Q: The target is a bacterial alpha/beta fold hydrolase: MLGLSLGGVVAQWLGIHVPERVDRLVLSNTAAYLGPANQWDRPILELLEAPDMQGTAETFLNNWFPAHMLRGDNEVVEGFRRTLLATRREGVAGSWAAVRDVDQRRTAALIQNPTLVIAGEHDTVTSADHGKELAATVPGARLTVLPTVHMANVEGQTEFLAAVVAFLAEGA

The starting minibinder is: SYDIFSEKFIERYLRHHEVFEEAAKEKGLEKPLLDFFEYMVKFINSDLSDEEFEEFLKELKEKLKNS

The two are predicted to dock like this:
């Protein structure tokens, strides 16, 4: 099971509550906890009150990618831009409410699935410290830190793929 | 106990991941991995109806089949 960001929170949840539904876990650019919850209330309200998704999409992209990728005609970045601009704010608000309410700092210790944690050294959304704490909590988890921002799979694709392939091959 | 993720959401997450796993078995991880994460962003930030989710899975299957 691979998950990035909120997808990584979902992958943790699966390992905690329904470990029989998953095999190995790859937890990329994620965290067990992004609280305290009250810091999310204003961002969620501002999202719902915004005139459109243009400002929200720009904030996501600035957090997800380094400046040089944002300035270039990067087709992958533009694909994410188009997806974010087409996303309904209520869906994003639901995702942010899940991030607001999650606290898996103690329950992540229950994960018994073989686990790889991947973090971005320069990630400002889910920091490398969040990844280090997660890897220290999940029994036997391994940690790889890539020299990337939030979208390690895009920015560091070769190294990301190599780490994932090596990890999955060990289970074979 | 407070459930952050509904049973419906979890089953949808598992189903979209199964589509990726099948593609990865056939083609390896390199090409499907990039498309899968883009589609994960779409799925996770969307409040999809049942019909919209079935269409999302169809689009994901086609994308990964042709990648």
């Amino acid at each position: 099971m691979l998950g990035l960001s909120l997808g990584g929170v979902v992958a943790q949840w699966l390992g905690i509550h329904v470990p029989e539904r998953v095999d190995r876990l790859v937890l990329s650019n994620t965290a067990a906890y992004l609280g305290p919850a009250n810091q999310w209330d204003r961002p969620i309200l501002e999202l719902l009150e915004a005139p459109d998704m243009q400002g929200t999409a720009e904030t996501f992209l600035n957090n997800w990618f380094p400046a040089h990728m944002l300035r270039g005609d990067n087709e992958v970045v533009e694909g994410f831009r188009r997806t974010l601009l087409a996303t309904r704010r209520e869906g994003v608000a639901g995702s942010w409410a899940a991030v607001r309410d999650v606290d898996q700092r103690r329950t992540a210790a229950l994960i018994q699935n073989p686990t790889l944690v991947i973090a971005g050294e320069h990630d400002t959304v889910t920091s490398a410290d969040h990844g280090k704490e997660l890897a220290a909590t999940v029994p036997g988890a391994r940690l790889t830190v890539l020299p990337t921002v939030h979208m390690a799979n895009v920015e560091g694709q070769t190294e990301f793929l190599a780490a994932v392939v090596a990890f999955l091959a060990e289970g074979a | 106990s407070y459930d952050i993720f509904s049973e419906k959401f979890i089953e949808r997450y598992l189903r979209h991941h199964e589509v990726f796993e099948e593609a990865a078995k056939e083609k390896g991880l390199e090409k499907p991995l990039l498309d899968f994460f883009e589609y994960m962003v779409k799925f996770i930030n969307s409040d999809l109806s049942d019909e919209e989710f079935e269409e999302f899975l169809k689009e994901l299957k086609e994308k990964l089949k042709n990648s």

A: All structures and changes in binding here are predictions, not measurements.

Q: Is predicted binding tighter or looser after Phe37Lys in the binder?

A: Much looser. Phe37, in helix 2, rests against the target's Leu2, Leu4 and Asn153. Lysine keeps Leu4 but trades the others for target Phe80 and Met151. The likely cost is a charge where an aromatic ring suits the greasy surroundings. The starting design remains the current lead.

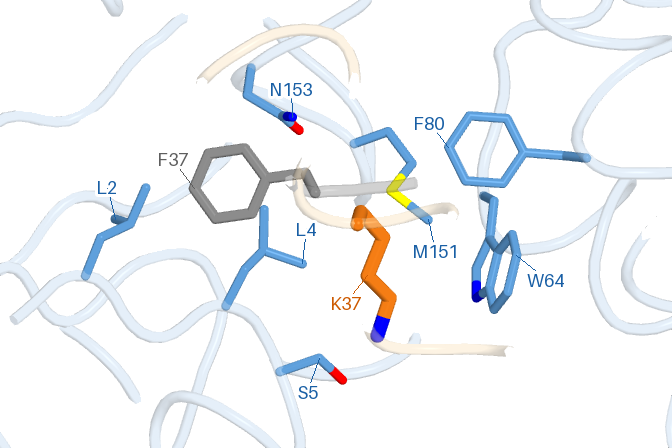
Phe37Lys, with the old side chain gray, the new one orange, and target residues including Leu2, Leu4 and Phe80 blue. Throughout, dashed lines are the polar contacts of just the one model drawn; the description keeps to bonds found in a majority of the models.

Q: Up, down or flat: modelled binding after Leu34Asn?

A: Up. Leucine at this helix 2 position touches target Val154. Asparagine instead meets target Val76 and hydrogen-bonds to Gln157, which may explain the gain. The binder's Phe20 also picks up target Leu2, and its Leu33 adds target Asn153 and Leu161. This becomes the current lead.

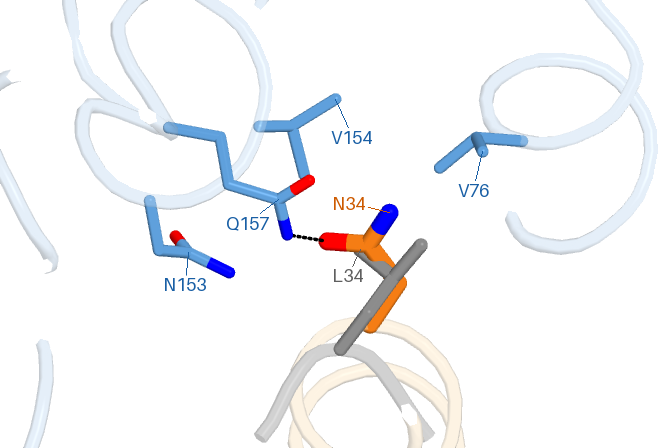
Leu34Asn with target Val76, Val154 and Gln157.

Q: Rank Glu38Trp plus Asn45Arg against the current lead: which should bind more strongly?

A: The current lead, by a wide predicted margin. In helix 2, Glu38 lies against target Gly79 and Phe80 and hydrogen-bonds to Thr83, while Asn45 touches target Val92 and hydrogen-bonds to Ser95. Neither replacement finds a lasting contact. The binder shifts, and its Asn34 loses its partners. The larger side chains may not fit, but neither can be blamed alone.

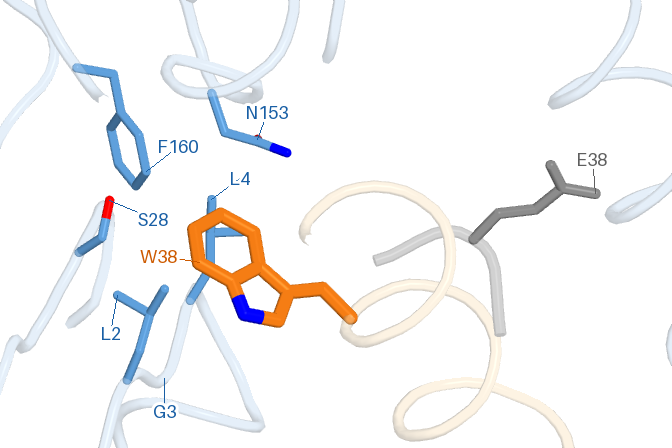
Glu38Trp, with the old binder overlaid on the new pose, and target Leu2, Leu4, Asn153 and Phe160.

Q: What would you expect Leu33Ala to do to binding, if anything?

A: Probably weaken it greatly. Leu33, in helix 2, nestles among target Asn153, Phe160 and Leu161, whereas alanine only grazes Asn153. Binder Asn34 also loses target Val76. A methyl group seems too small to cover this largely hydrophobic patch.

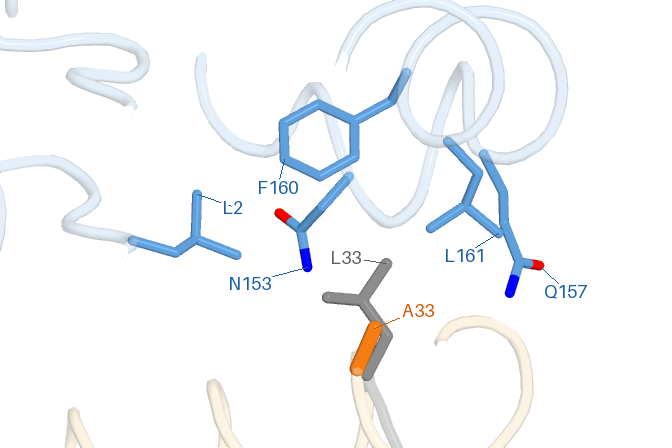
Leu33Ala with target Asn153, Phe160 and Leu161.

Q: Is Glu11Met with Phe36Met good news for binding, bad news or neither?

A: Very bad news, by the prediction. Glu11, in helix 1, forms a salt bridge with target Arg21, and Phe36, in helix 2, just brushes target Leu2. The variant cannot be placed reliably on the target, so there are no new contacts to explain the drop.

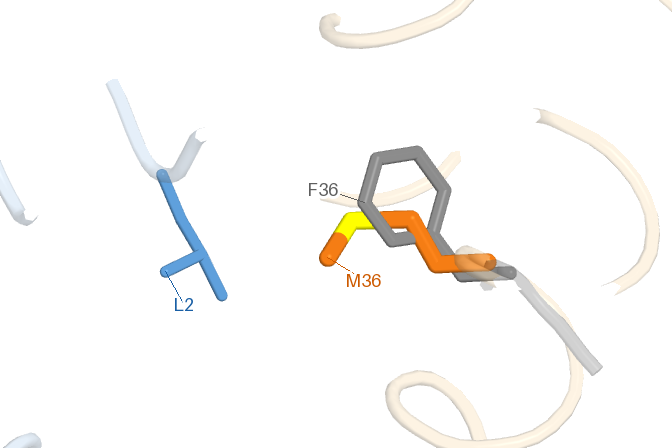
Phe36Met beside target Leu2.

Q: Tighter or looser after Phe9Tyr and Leu33Gly?

A: Far looser, as modelled. Position 9, in helix 1, touches target Val10 with either ring. Glycine at 33 gives up target Asn153, Phe160 and Leu161 and may destabilize the helix. A new backbone hydrogen bond from binder Asp47 to target Arg88 apparently cannot compensate. The alanine trial makes glycine the suspect, though this trial doesn't separate the swaps.

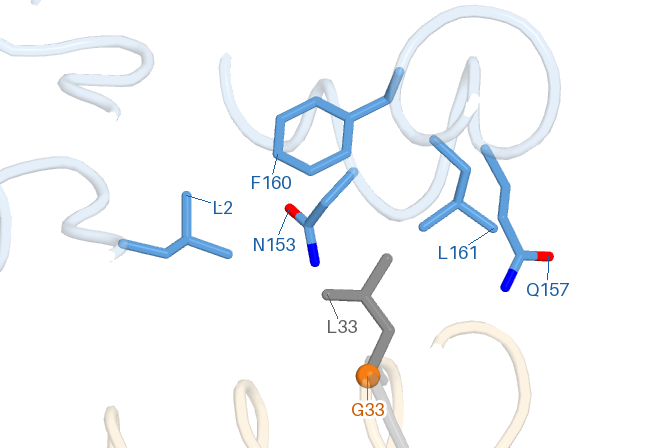
Leu33Gly with target Asn153, Phe160 and Leu161.

Q: Does binding go up, go down or stay flat with Glu11Gln and Tyr13Leu?

A: The prediction goes sharply down. Tyr13, in helix 1, lies against target Met1, Gly7, Val10 and Leu14 and hydrogen-bonds to the Gly7 backbone. Leucine lacks its ring and hydroxyl, and glutamine lacks the charge that pairs with target Arg21. No dependable binding position emerges, so the cause stays uncertain.

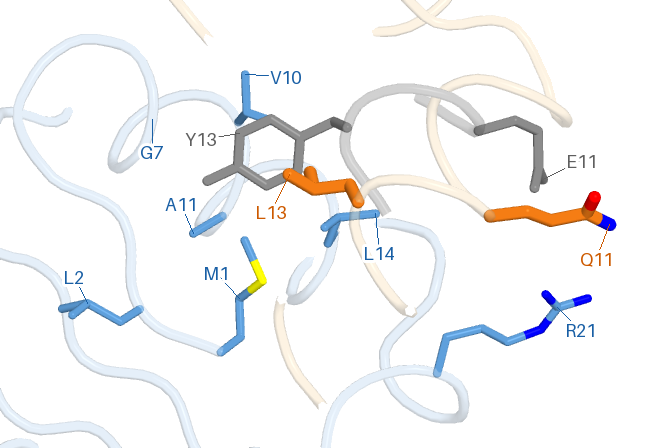
Tyr13Leu and Glu11Gln with target Met1, Gly7, Val10, Leu14 and Arg21.

Q: Which ranks as the stronger binder, Glu30Tyr or the current lead?

A: The current lead is predicted to be stronger. Glu30, in helix 2, touches target Leu161. Tyrosine keeps that contact and adds target Gln157, but binder Asn34 loses its hydrogen bond to that glutamine. The ring may be disturbing a more useful interaction than it supplies.

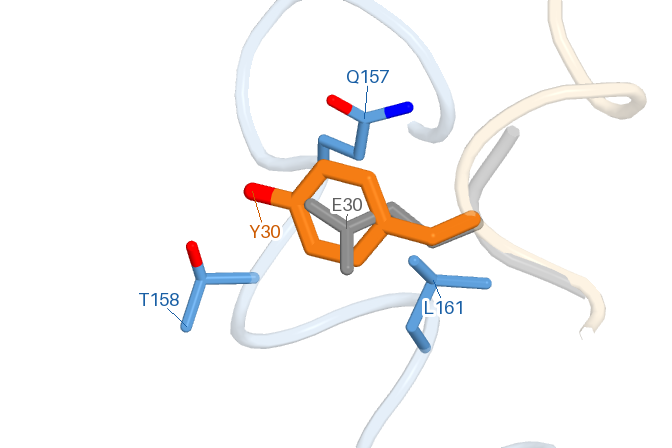
Glu30Tyr with target Gln157, Thr158 and Leu161.

Q: What effect, if any, do you expect from Glu11Lys?

A: Probably none, as computed binding is about the same. The salt bridge to target Arg21 disappears, and lysine finds no stable partner. Since even reversing the charge is tolerated, that bridge seems to contribute little. The swap is not carried forward.

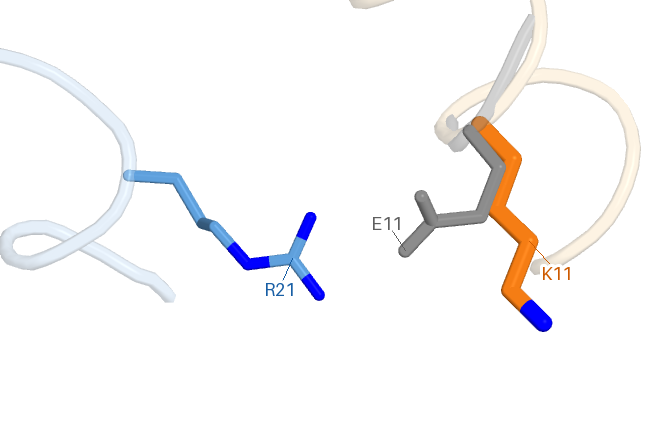
Glu11Lys beside target Arg21.

Q: What kind of news for binding is Asn34Leu with Asn45Asp?

A: Bad news, with a large predicted loss. Leucine at 34 returns to target Val154, giving up Val76 and the Gln157 hydrogen bond. Aspartate at 45 leaves target Val92 and Ser95 for Thr87 and a salt bridge with Arg88. Undoing the earlier gain probably accounts for some of the loss, while aspartate's share is unknown.

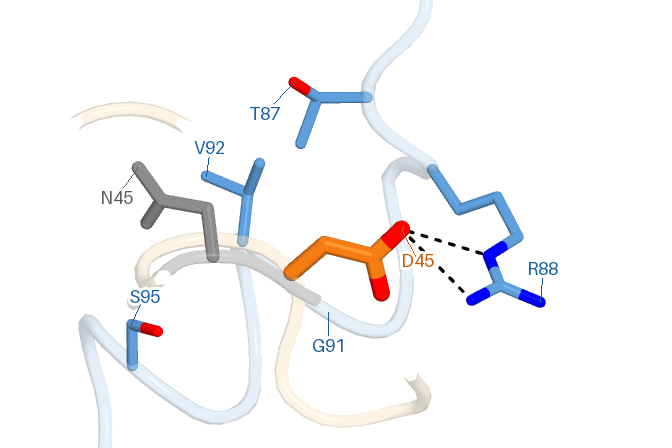
Asn45Asp with target Thr87, Arg88, Val92 and Ser95.

Q: Do Ile44Thr and Ser46Val make binding tighter or looser?

A: Looser, in the prediction. Like isoleucine, threonine at 44 in helix 2 touches target Leu6 and makes a backbone hydrogen bond to Ser95. Loop position 46 only skims target Gly91 either way. These contacts don't explain the decline, although elsewhere the bond between binder Asn34 and target Gln157 is lost.

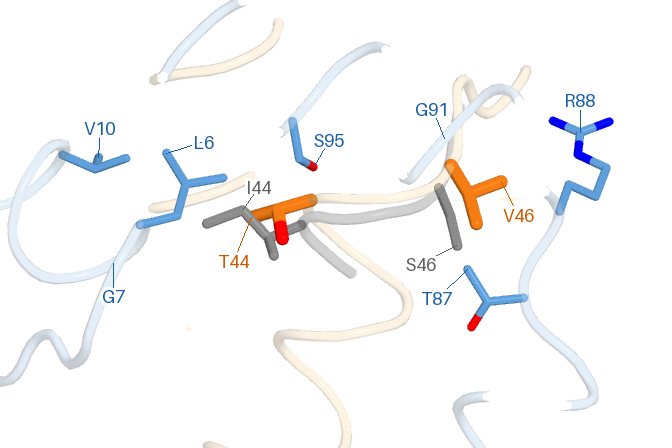
Ile44Thr and Ser46Val with target Leu6, Gly91 and Ser95.

Q: Up, down or flat after Leu33Thr and Ile44Tyr?

A: Computed binding goes down. Tyrosine keeps the contacts of Ile44 and also reaches target Gly7, hydrogen-bonding to its backbone. Threonine at 33 holds target Asn153 but loses Phe160 and Leu161. That lost hydrophobic cover may outweigh anything tyrosine adds, though neither swap is tested alone.

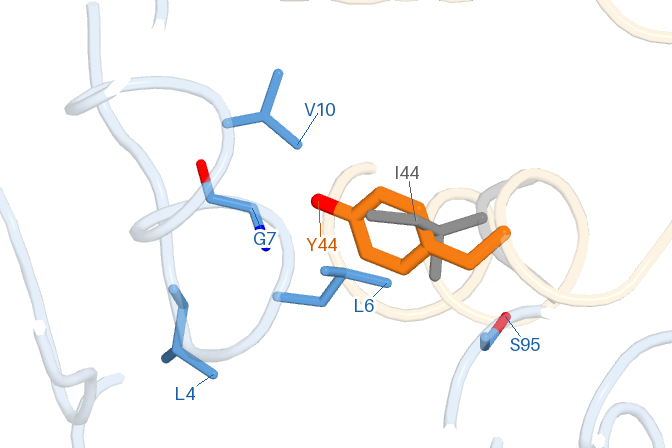
Ile44Tyr with target Leu6, Gly7 and Ser95.

Q: How does Phe37Asn rank against the current lead?

A: The current lead is expected to bind more strongly. Asparagine hydrogen-bonds to target Asn153 and touches Phe80, but lets go of Leu2 and Leu4. Together with the lysine trial at 37, this suggests that polar side chains replace the ring poorly, even when they find new partners.

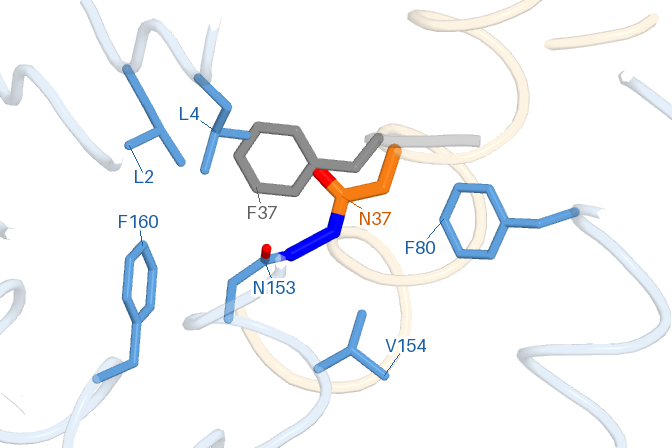
Phe37Asn with target Leu2, Leu4, Phe80 and Asn153.

Q: What should Glu11Trp do to the strength of binding?

A: It is predicted to weaken it severely. The glutamate that pairs with target Arg21 is gone, and the binder's placement becomes uncertain. Lysine loses the same bridge harmlessly, so the contacts don't explain this. Tryptophan's bulk or hydrophobicity might be responsible.

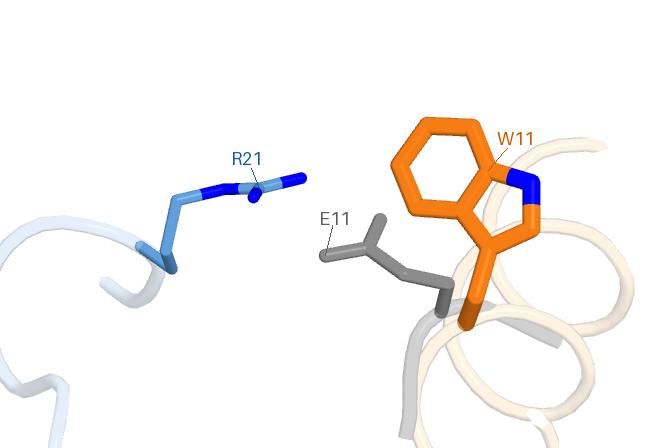
Glu11Trp beside target Arg21.

Q: Is Glu30Leu good, bad or indifferent news?

A: Very bad news for modelled binding. Like tyrosine, leucine keeps target Leu161 and adds Gln157, and again binder Asn34 loses its hydrogen bond there. Binder Leu14 also parts from target Arg21. The repeat suggests that hydrophobic side chains at 30 disturb the Asn34 bond, though it is unclear why leucine costs more.

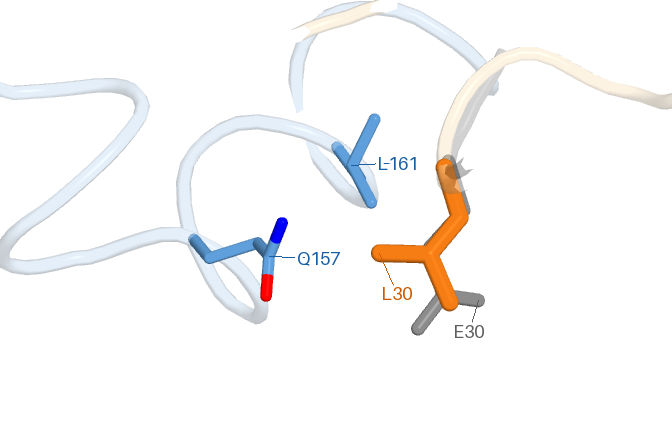
Glu30Leu with target Gln157 and Leu161.

Q: Tighter or looser with Asn45Phe and Asp47Val?

A: Tighter, by the prediction. Phenylalanine gives up the hydrogen bond to target Ser95, but still touches Ser95 and Val92 and extends to Phe60, Leu84 and Thr87. Loop position 47 has no persistent target contact before or after. The ring plausibly fills a hydrophobic pocket that asparagine cannot, although valine's contribution isn't excluded. Both swaps join the current lead.

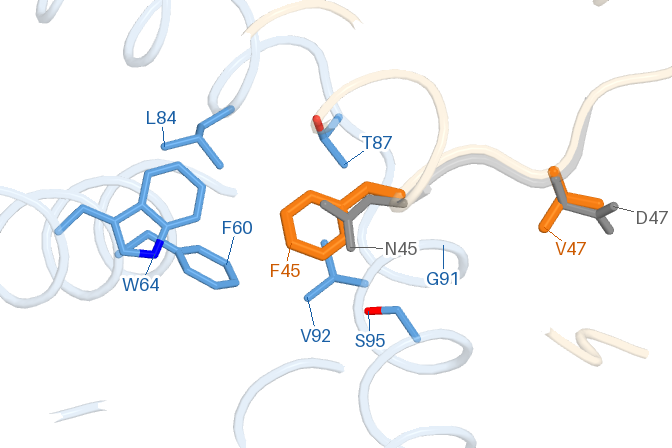
Asn45Phe and Asp47Val with target Phe60, Leu84, Thr87, Val92 and Ser95.

Q: Which design is best overall?

A: The one carrying Leu34Asn, Asn45Phe and Asp47Val. Its interface is modelled with confidence, and it is predicted to bind far better than the start. Its sequence is: SYDIFSEKFIERYLRHHEVFEEAAKEKGLEKPLNDFFEYMVKFIFSVLSDEEFEEFLKELKEKLKNS

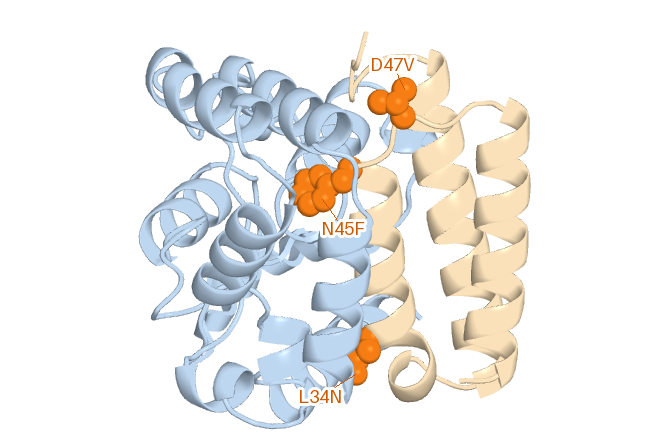
The whole final complex, with the target pale blue, the binder pale orange, and the side chains that differ from the start as orange spheres.

Q: What does this target want from a binder?

A: The predictions favor sizeable hydrophobic side chains along helix 2: leucine at 33 against target Phe160 and Leu161, phenylalanine at 37 against target Leu2 and Leu4, and phenylalanine at 45, seen only alongside Val47, against target Phe60, Leu84 and Val92. Among them, they favor a polar asparagine at 34, bonded to target Gln157, with glutamate kept at 30.

Binder Tyr13, Glu38 and Ile44 also sit in the interface and seem worth keeping, although they change only in paired swaps. The binder's Ile4, Phe5, Ile10, Leu14 and Val41 add hydrophobic contacts that no trial tests.

The predictions disfavor small residues at 33, polar or charged ones at 37, tyrosine or leucine at 30, and tryptophan at 11, even though the salt bridge there appears dispensable. They also suggest that a new hydrogen bond or salt bridge is a poor trade for the hydrophobic contacts at 33 or 37.